The target is a probable glutaredoxin from Megamimivirinae, a group of giant viruses.

Target sequence: MSYYMSPIVQKITGADPGTFVLFYVPECPYCQRALSTLRERNLPFKGYNINNISGNMPRLLQVLTTYSNLTGFNPYHTTKPIIFINGKFIGGMDDLAKYLDVQFTQ

The binder is a nanobody, which starts from this sequence: QLQLVESGGGLVQAGGSMRLSCAASGFTGVDVYGWHRQAPGKQRELVAKILMVLKTYDDSVKGRFTISRDNTKNTVYLQMNSLKVEDTAVYYCAAKVYEGGTWSRYWGQGTQVTVSS

Structure prediction before any mutation:
């Protein structure tokens, strides 16, 4: 059994509580909107450019799928961005919006 | 089985303090904990909620009540100070979990808090 977790998974599980982890590409409009939303609301995040990941999107998806039981990643989520908080998968831009809307509900 | 169990309620004199606890079991991780209360003849109302470290309070309890959470114990707390007779209610723990593209809310059974003058 490997002692070490994938560096991708370590970025997700090792982030400070309350810090979003976002895998993105700069040219994607949904990625741009997600980053803008986090910045405008002053929410802490760590963004990782998928183009800087060895093997790019295919490798990222392979690793996330392999560790889906740990993070709750949905293997059918093949779009960008890919967003986590507190080690748990929440989805893409539409899910970020739904997640943040909780502050307006009782 | 997902379960929320409140404890710590009871009878207390006005001006006193009380601490409620709520243990969450079966959850992989709770995104938002909340405390709600329902006084006789009134609707259940939010008292406090906590998303990570972000805390929200009803105006009637600000400065007197403190919500906190311990994620290693899957437990949320409500410290109630300077209690008033109008704080008398059944207090309910709530947990919200975002999973599969939607929010789900779970309730505890409630614990009675009675503040006597």
């Amino acid at each position: 059994m490997s002692y070490y977790m994938s560096p991708i998974v370590q970025k997700i599980t090792g982030a400070d509580p309350g810090t979003f982890v976002l895998f993105y590409v700069p040219e994607c409009p949904y990625c741009q909107r997600a980053l803008s939303t986090l910045r405008e609301r002053n929410l802490p995040f760590k963004g990782y450019n998928i183009n800087n990941i060895s093997g790019n999107m295919p490798r990222l998806l392979q690793v996330l799928t392999t560790y889906s039981n740990l993070t709750g990643f949905n293997p059918y989520h093949t779009t960008k961005p890919i967003i986590f908080i507190n080690g748990k998968f929440i989805g893409g831009m539409d899910d970020l919006a739904k997640y943040l809307d909780v502050q307006f509900t009782q | 089985q997902l379960q929320l169990v409140e404890s710590g309620g009871g009878l207390v004199q006005a001006g006193g303090s009380m601490r409620l606890s709520c243990a969450a079991s079966g959850f992989t991780g709770v995104d938002v904990y909340g405390w709600h209360r329902q006084a006789p003849g009134k609707q259940r109302e939010l008292v406090a909620k906590i998303l990570m470290v972000l805390k929200t309070y009803d105006d009637s309890v600000k400065g007197r009540f403190t919500i906190s959470r311990d994620n290693t114990k899957n437990t949320v707390y409500l410290q109630m100070n300077s209690l008033k007779v109008e704080d008398t209610a059944v207090y309910y723990c709530a947990a919200k979990v975002y999973e599969g593209g939607t929010w789900s809310r779970y309730w505890g059974q409630g614990t009675q808090v009675t503040v006597s003058s």

The site lies around the target's C-terminal helix, which carries Tyr99, and the tail that follows from Val102 to Gln106, along with neighbouring strands and loops. Everything said here about binding, structures and outcomes alike, rests on computation rather than experiment. Each candidate makes one change to the template, meaning the best design so far, and is judged against it.

The first candidate changes binder Val32 to Ile in CDR1, and this is predicted to be very harmful. The valine rests against target Val102, whereas the isoleucine version cannot be placed on the target with confidence. Isoleucine is only one carbon larger, so the result suggests a tight space, though there is no reliable structure to confirm crowding.

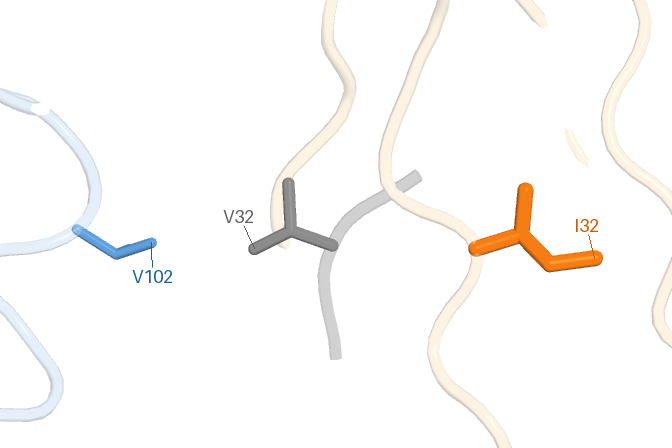
Binder Val32 to Ile, laid onto the template's pose beside target Val102, with the old side chain gray, the new one orange and target residues blue. These views use one predicted model apiece and draw its polar contacts as dashes; only those that persist from model to model count as bonds in the text.

Changing binder Tyr98 to Asn in CDR3 is predicted to be harmful. The tyrosine lies against target Ile90, Asp95, Lys98 and Tyr99, and hydrogen bonds to Asp95. With asparagine, no dependable pose emerges. A short amide can still form hydrogen bonds, but it probably cannot replace the reach and broad surface of an aromatic ring.

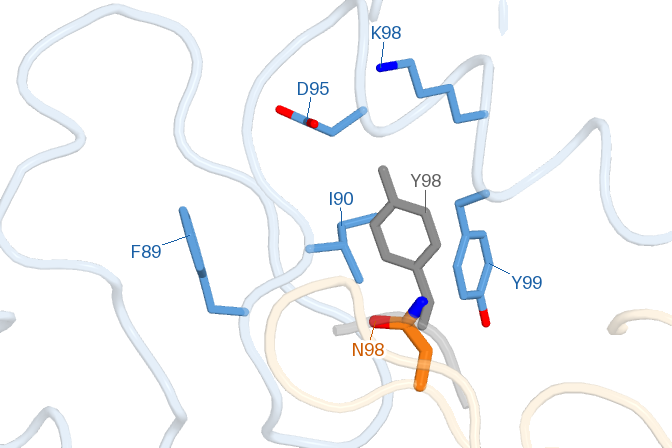
Binder Tyr98 to Asn, with target Phe89, Ile90, Asp95, Lys98 and Tyr99.

Back in CDR1, binder Asp31 to Leu is predicted to be strongly harmful. The aspartate forms a salt bridge with target Lys88, and both touches and hydrogen bonds to target Tyr99. Leucine has a similar branched shape but can make neither polar interaction. That is a plausible cause, although this candidate's placement is too uncertain to inspect.

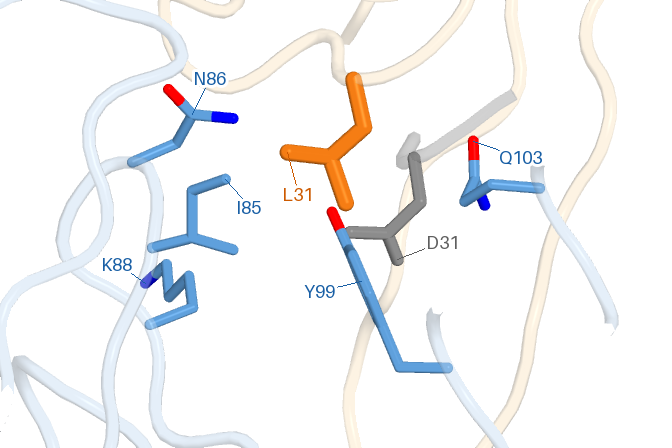
Binder Asp31 to Leu, among target Ile85, Asn86, Lys88, Tyr99 and Gln103.

In the same loop, binder Gly29 to Phe is predicted to be helpful, and this candidate becomes the template. Glycine only grazes target Lys88, while the new ring settles against target Pro17 and Asn86, presumably covering surface that glycine leaves open.

The whole binder also shifts. Its Val32 and framework His36 now meet target Phe104, and its Met52 reaches target Tyr99. In exchange, binder Asp31 loses its salt bridge, binder Leu46 leaves target Gln106, and binder Lys49 gives up a hydrogen bond to the backbone of target Gln103. The benefit may therefore come from the new pose as well as from the ring itself.

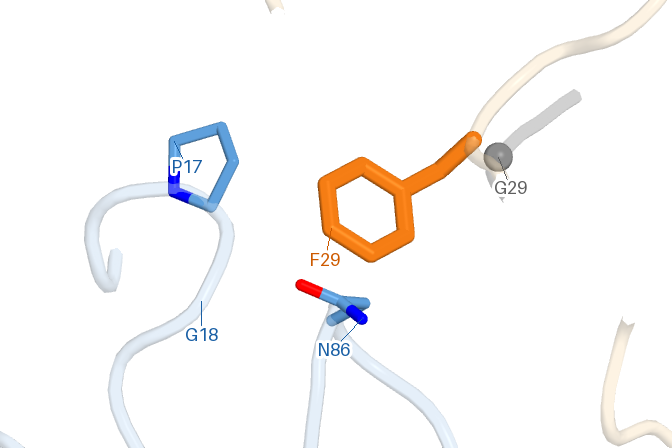
Binder Gly29 to Phe, with the old binder laid onto the new pose near target Pro17, Gly18 and Asn86.

On this template, binder Lys96 to Leu in CDR3 is predicted to be very harmful. The lysine lies along target Gln103 and Phe104 and hydrogen bonds to the backbone of target Gln103 and Gln106. Its charged tip is a natural partner for exposed backbone oxygens, and leucine has no such donor. This may be why the candidate finds no convincing pose.

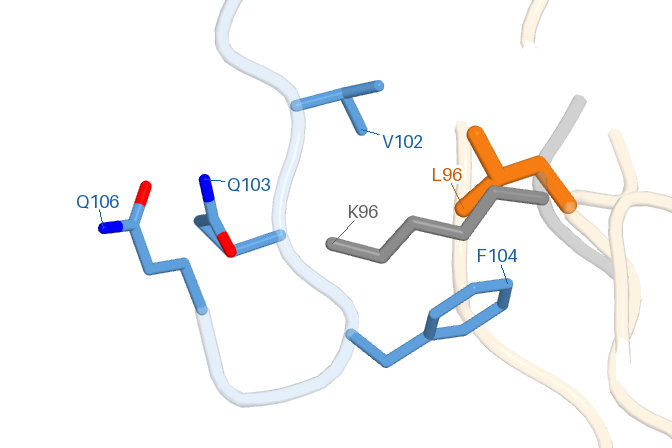
Binder Lys96 to Leu, laid onto the template's pose with target Val102, Gln103, Phe104 and Gln106.

Binder Val32 to Ala is predicted to be harmless, but with no clear gain the template keeps valine. Both side chains touch target Val102 and Phe104. Elsewhere, binder Leu46 and Leu51 gain packing against the target's tail while binder Lys96 and Arg105 lose some. Position 32 seems to accept shrinking more readily than growth, bearing in mind that isoleucine was tried before the pose shifted.

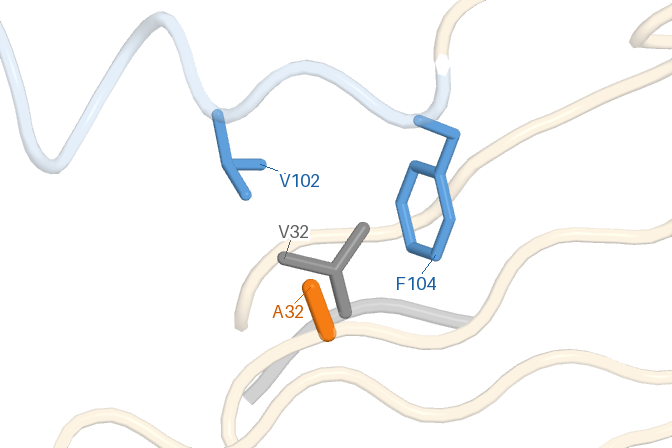
Binder Val32 to Ala, beside target Val102 and Phe104.

At the base of CDR3, binder Ala95 to Arg is predicted to be harmful. Alanine just brushes target Phe104, and arginine, for all its length, finds no lasting partner on the target. The pose moves, bringing binder Val30 to target Ile85, Asn86 and Tyr99, but taking binder Phe29 off Asn86 and binder Asp31 off Tyr99. A bulky, charged residue here appears to disturb contacts made by another loop.

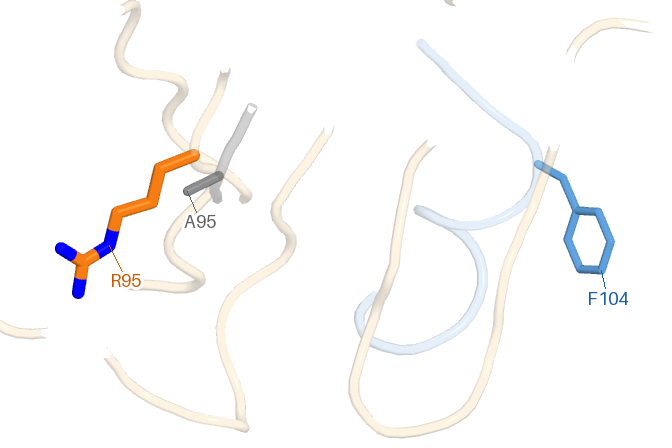
Binder Ala95 to Arg, shown with target Phe104.

In CDR2, the change of binder Lys49 to Trp is predicted to be severely harmful. Lysine leans on target Phe104 and donates a hydrogen bond to the backbone of target Val102. Tryptophan keeps the packing but loses that bond. Meanwhile, binder Lys96 stops packing against target Gln103, and binder Arg105 moves its hydrogen bond from the backbone of target Phe104 to that of Thr105. A large ring seems a poor substitute for a flexible, well-placed donor.

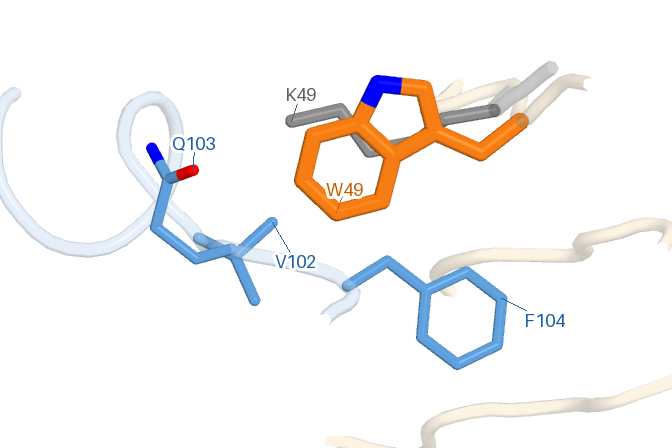
Binder Lys49 to Trp, next to target Val102, Gln103 and Phe104.

Changing binder Arg105 to Gln in CDR3 is predicted to be helpful, and it is carried forward alongside Phe29. Arginine touches target Phe104 and hydrogen bonds to its backbone. Glutamine touches both target Phe104 and Thr105, and bonds to the backbone of the latter. Binder Arg44, in the framework, also gains a hydrogen bond to target Gln106, while binder Val32 loses touch with target Val102. The shorter, neutral amide may let the end of the tail lie more comfortably against the nanobody.

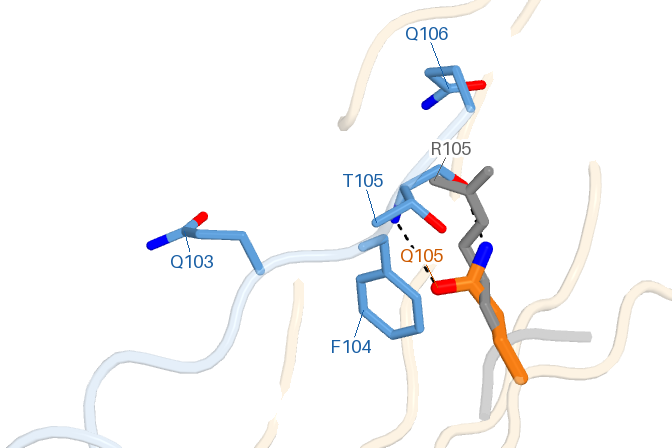
Binder Arg105 to Gln, along target Gln103, Phe104, Thr105 and Gln106.

Binder Leu54 to Gly, in CDR2, is predicted to be very harmful. Leucine sits against target Arg41 and Leu43, whereas glycine holds no stable contact. A new hydrogen bond from binder Lys49 to target Gln103 does not make up the difference. Removing the side chain probably costs packing and may also loosen the loop.

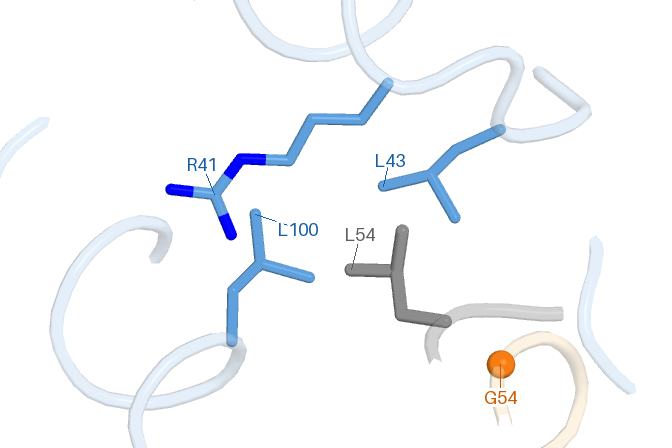
Binder Leu54 to Gly, with target Arg41, Leu43 and Leu100.

Binder Lys96 to Leu comes up again, now with Gln105 in the template, and is once more predicted to be very harmful. Here the lysine contacts target Val102, Gln103 and Phe104 and hydrogen bonds to the Gln103 backbone. The leucine version again lacks a trustworthy pose. The same result on two templates strengthens the inference that this lysine helps anchor the tail.

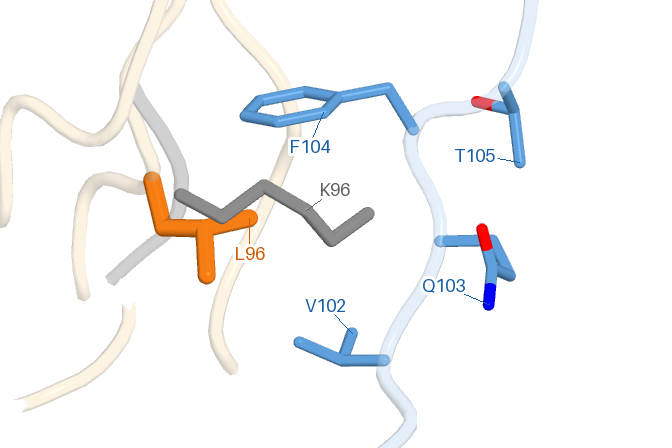
Binder Lys96 to Leu, laid onto the template's pose with target Val102, Gln103, Phe104 and Thr105.

Reversing a charge with binder Lys49 to Glu is predicted to be strongly harmful. Glutamate cannot donate the hydrogen bond to the backbone of target Val102, and it only skims that residue and target Phe104. Binder Arg44 loses its bond to target Gln106, and binder Lys96 its packing against target Gln103. Tryptophan and glutamate are very different, yet both forfeit the Val102 bond, which points to it as a likely common cause.

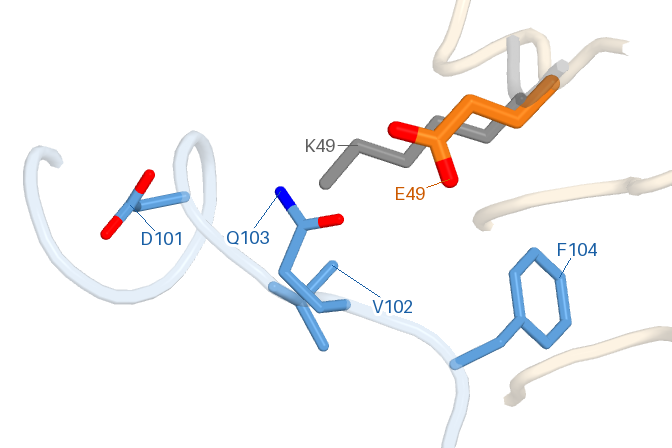
Binder Lys49 to Glu, near target Asp101, Val102, Gln103 and Phe104.

Also in CDR2, binder Met52 to Ile is predicted to be helpful, so it joins Phe29 and Gln105 in the template. Methionine contacts target Gly18, Leu43, Ile85 and Tyr99, and isoleucine keeps all of these except Tyr99. Binder Leu51 gains target Val102, while binder Lys96 loses packing against target Gln103. These contacts alone do not explain the gain, though a stiffer, branched side chain may suit this hydrophobic patch.

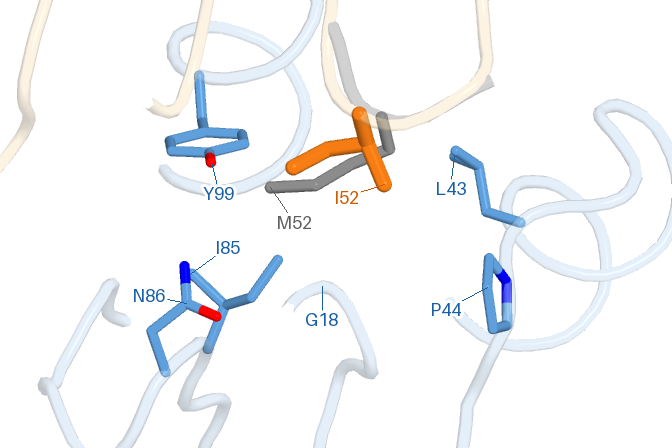
Binder Met52 to Ile, among target Gly18, Leu43, Pro44, Ile85, Asn86 and Tyr99.

The change of binder Phe29 to Arg is predicted to be harmful. In this template the ring covers target Pro17, Gly18 and Asn86, and arginine retains only Asn86. Binder Val32 regains target Val102 without rescuing the candidate. Aromatic rings stack well against proline, which may explain why phenylalanine fares better here than either glycine or arginine.

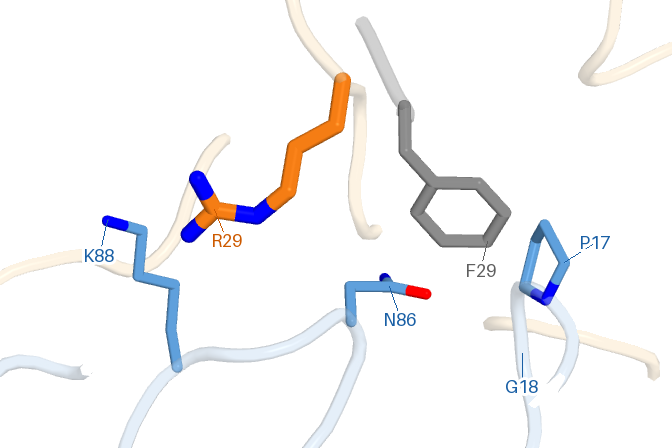
Binder Phe29 to Arg, beside target Pro17, Gly18, Asn86 and Lys88.

Binder Asp31 to Phe is predicted to be severely harmful. The ring touches target Tyr99 and Val102, but the aspartate's hydrogen bond to Tyr99 is gone. Binder Ile52 and Lys96 pick up packing, while binder Lys49 comes away from target Phe104 and binder Leu51 from target Tyr99 and Val102. This template already lacks the Asp31 salt bridge, so the lost hydrogen bond is the likelier link between the leucine and phenylalanine results.

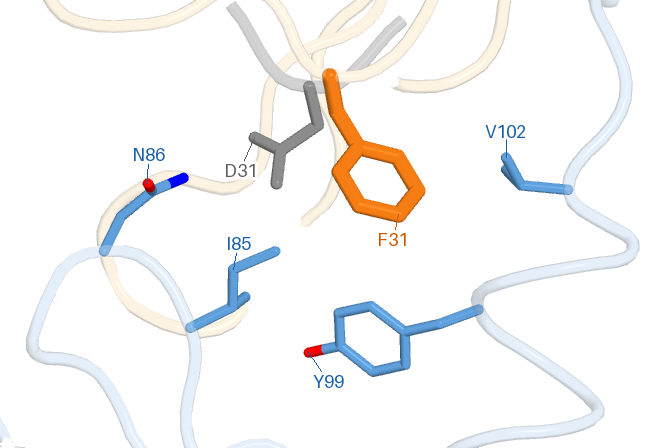
Binder Asp31 to Phe, with target Ile85, Asn86, Tyr99 and Val102.

Changing binder Leu54 to Gln is predicted to be harmless, leaving the design about level, so leucine stays. Glutamine gives up target Leu43 but still lies against target Arg41 and adds a hydrogen bond to it. Set beside the glycine result, this suggests that the position needs a side chain that reaches Arg41, and that it need not be hydrophobic.

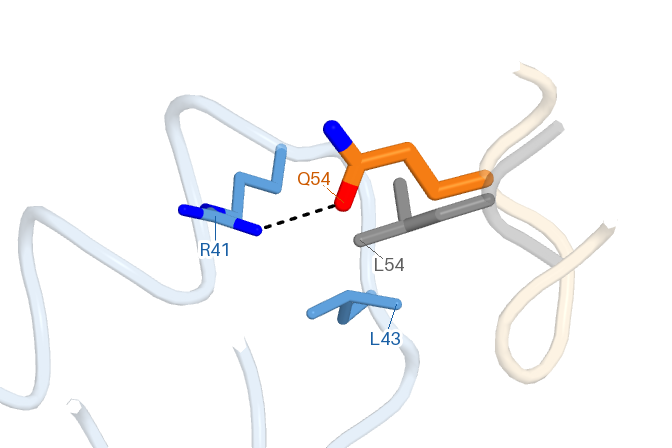
Binder Leu54 to Gln, next to target Arg41 and Leu43.

The best design overall combines Gly29 to Phe, Met52 to Ile and Arg105 to Gln. It is predicted to bind far better than the starting nanobody, and its interface is modelled with confidence.

Final sequence: QLQLVESGGGLVQAGGSMRLSCAASGFTFVDVYGWHRQAPGKQRELVAKILIVLKTYDDSVKGRFTISRDNTKNTVYLQMNSLKVEDTAVYYCAAKVYEGGTWSQYWGQGTQVTVSS

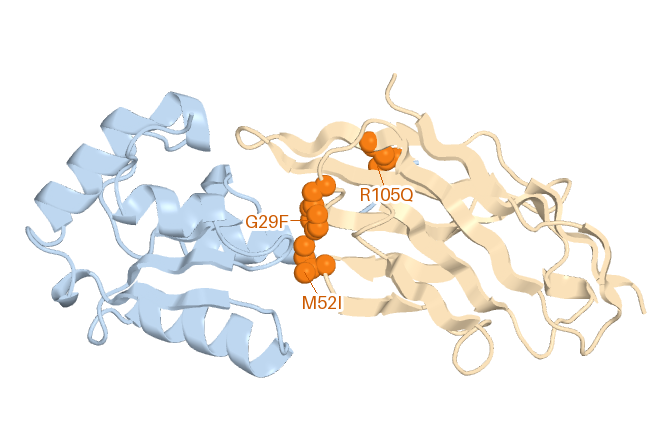
The whole final complex, with the target pale blue, the binder pale orange and the side chains that differ from the start as orange spheres.

Against this target, the predictions favor a binder that hydrogen bonds to the backbone of the C-terminal tail while packing around target Phe104. Lysines at binder positions 49 and 96 do both jobs, as does glutamine at 105, where it is preferred to arginine. At target Tyr99, they favor the hydrogen bond from binder Asp31 and the aromatic ring of binder Tyr98. Further out, they favor phenylalanine at binder position 29 against target Pro17, isoleucine at 52 against target Leu43 and Ile85, and leucine or glutamine at 54 to reach target Arg41.

The predictions also favor keeping binder position 32 as small as valine or alanine, and keeping arginine out of position 95. The other binder changes they argue against are hydrophobic replacements for Asp31, arginine at 29, glycine at 54, asparagine at 98, and substitutions that cost Lys49 or Lys96 its hold on the target's backbone.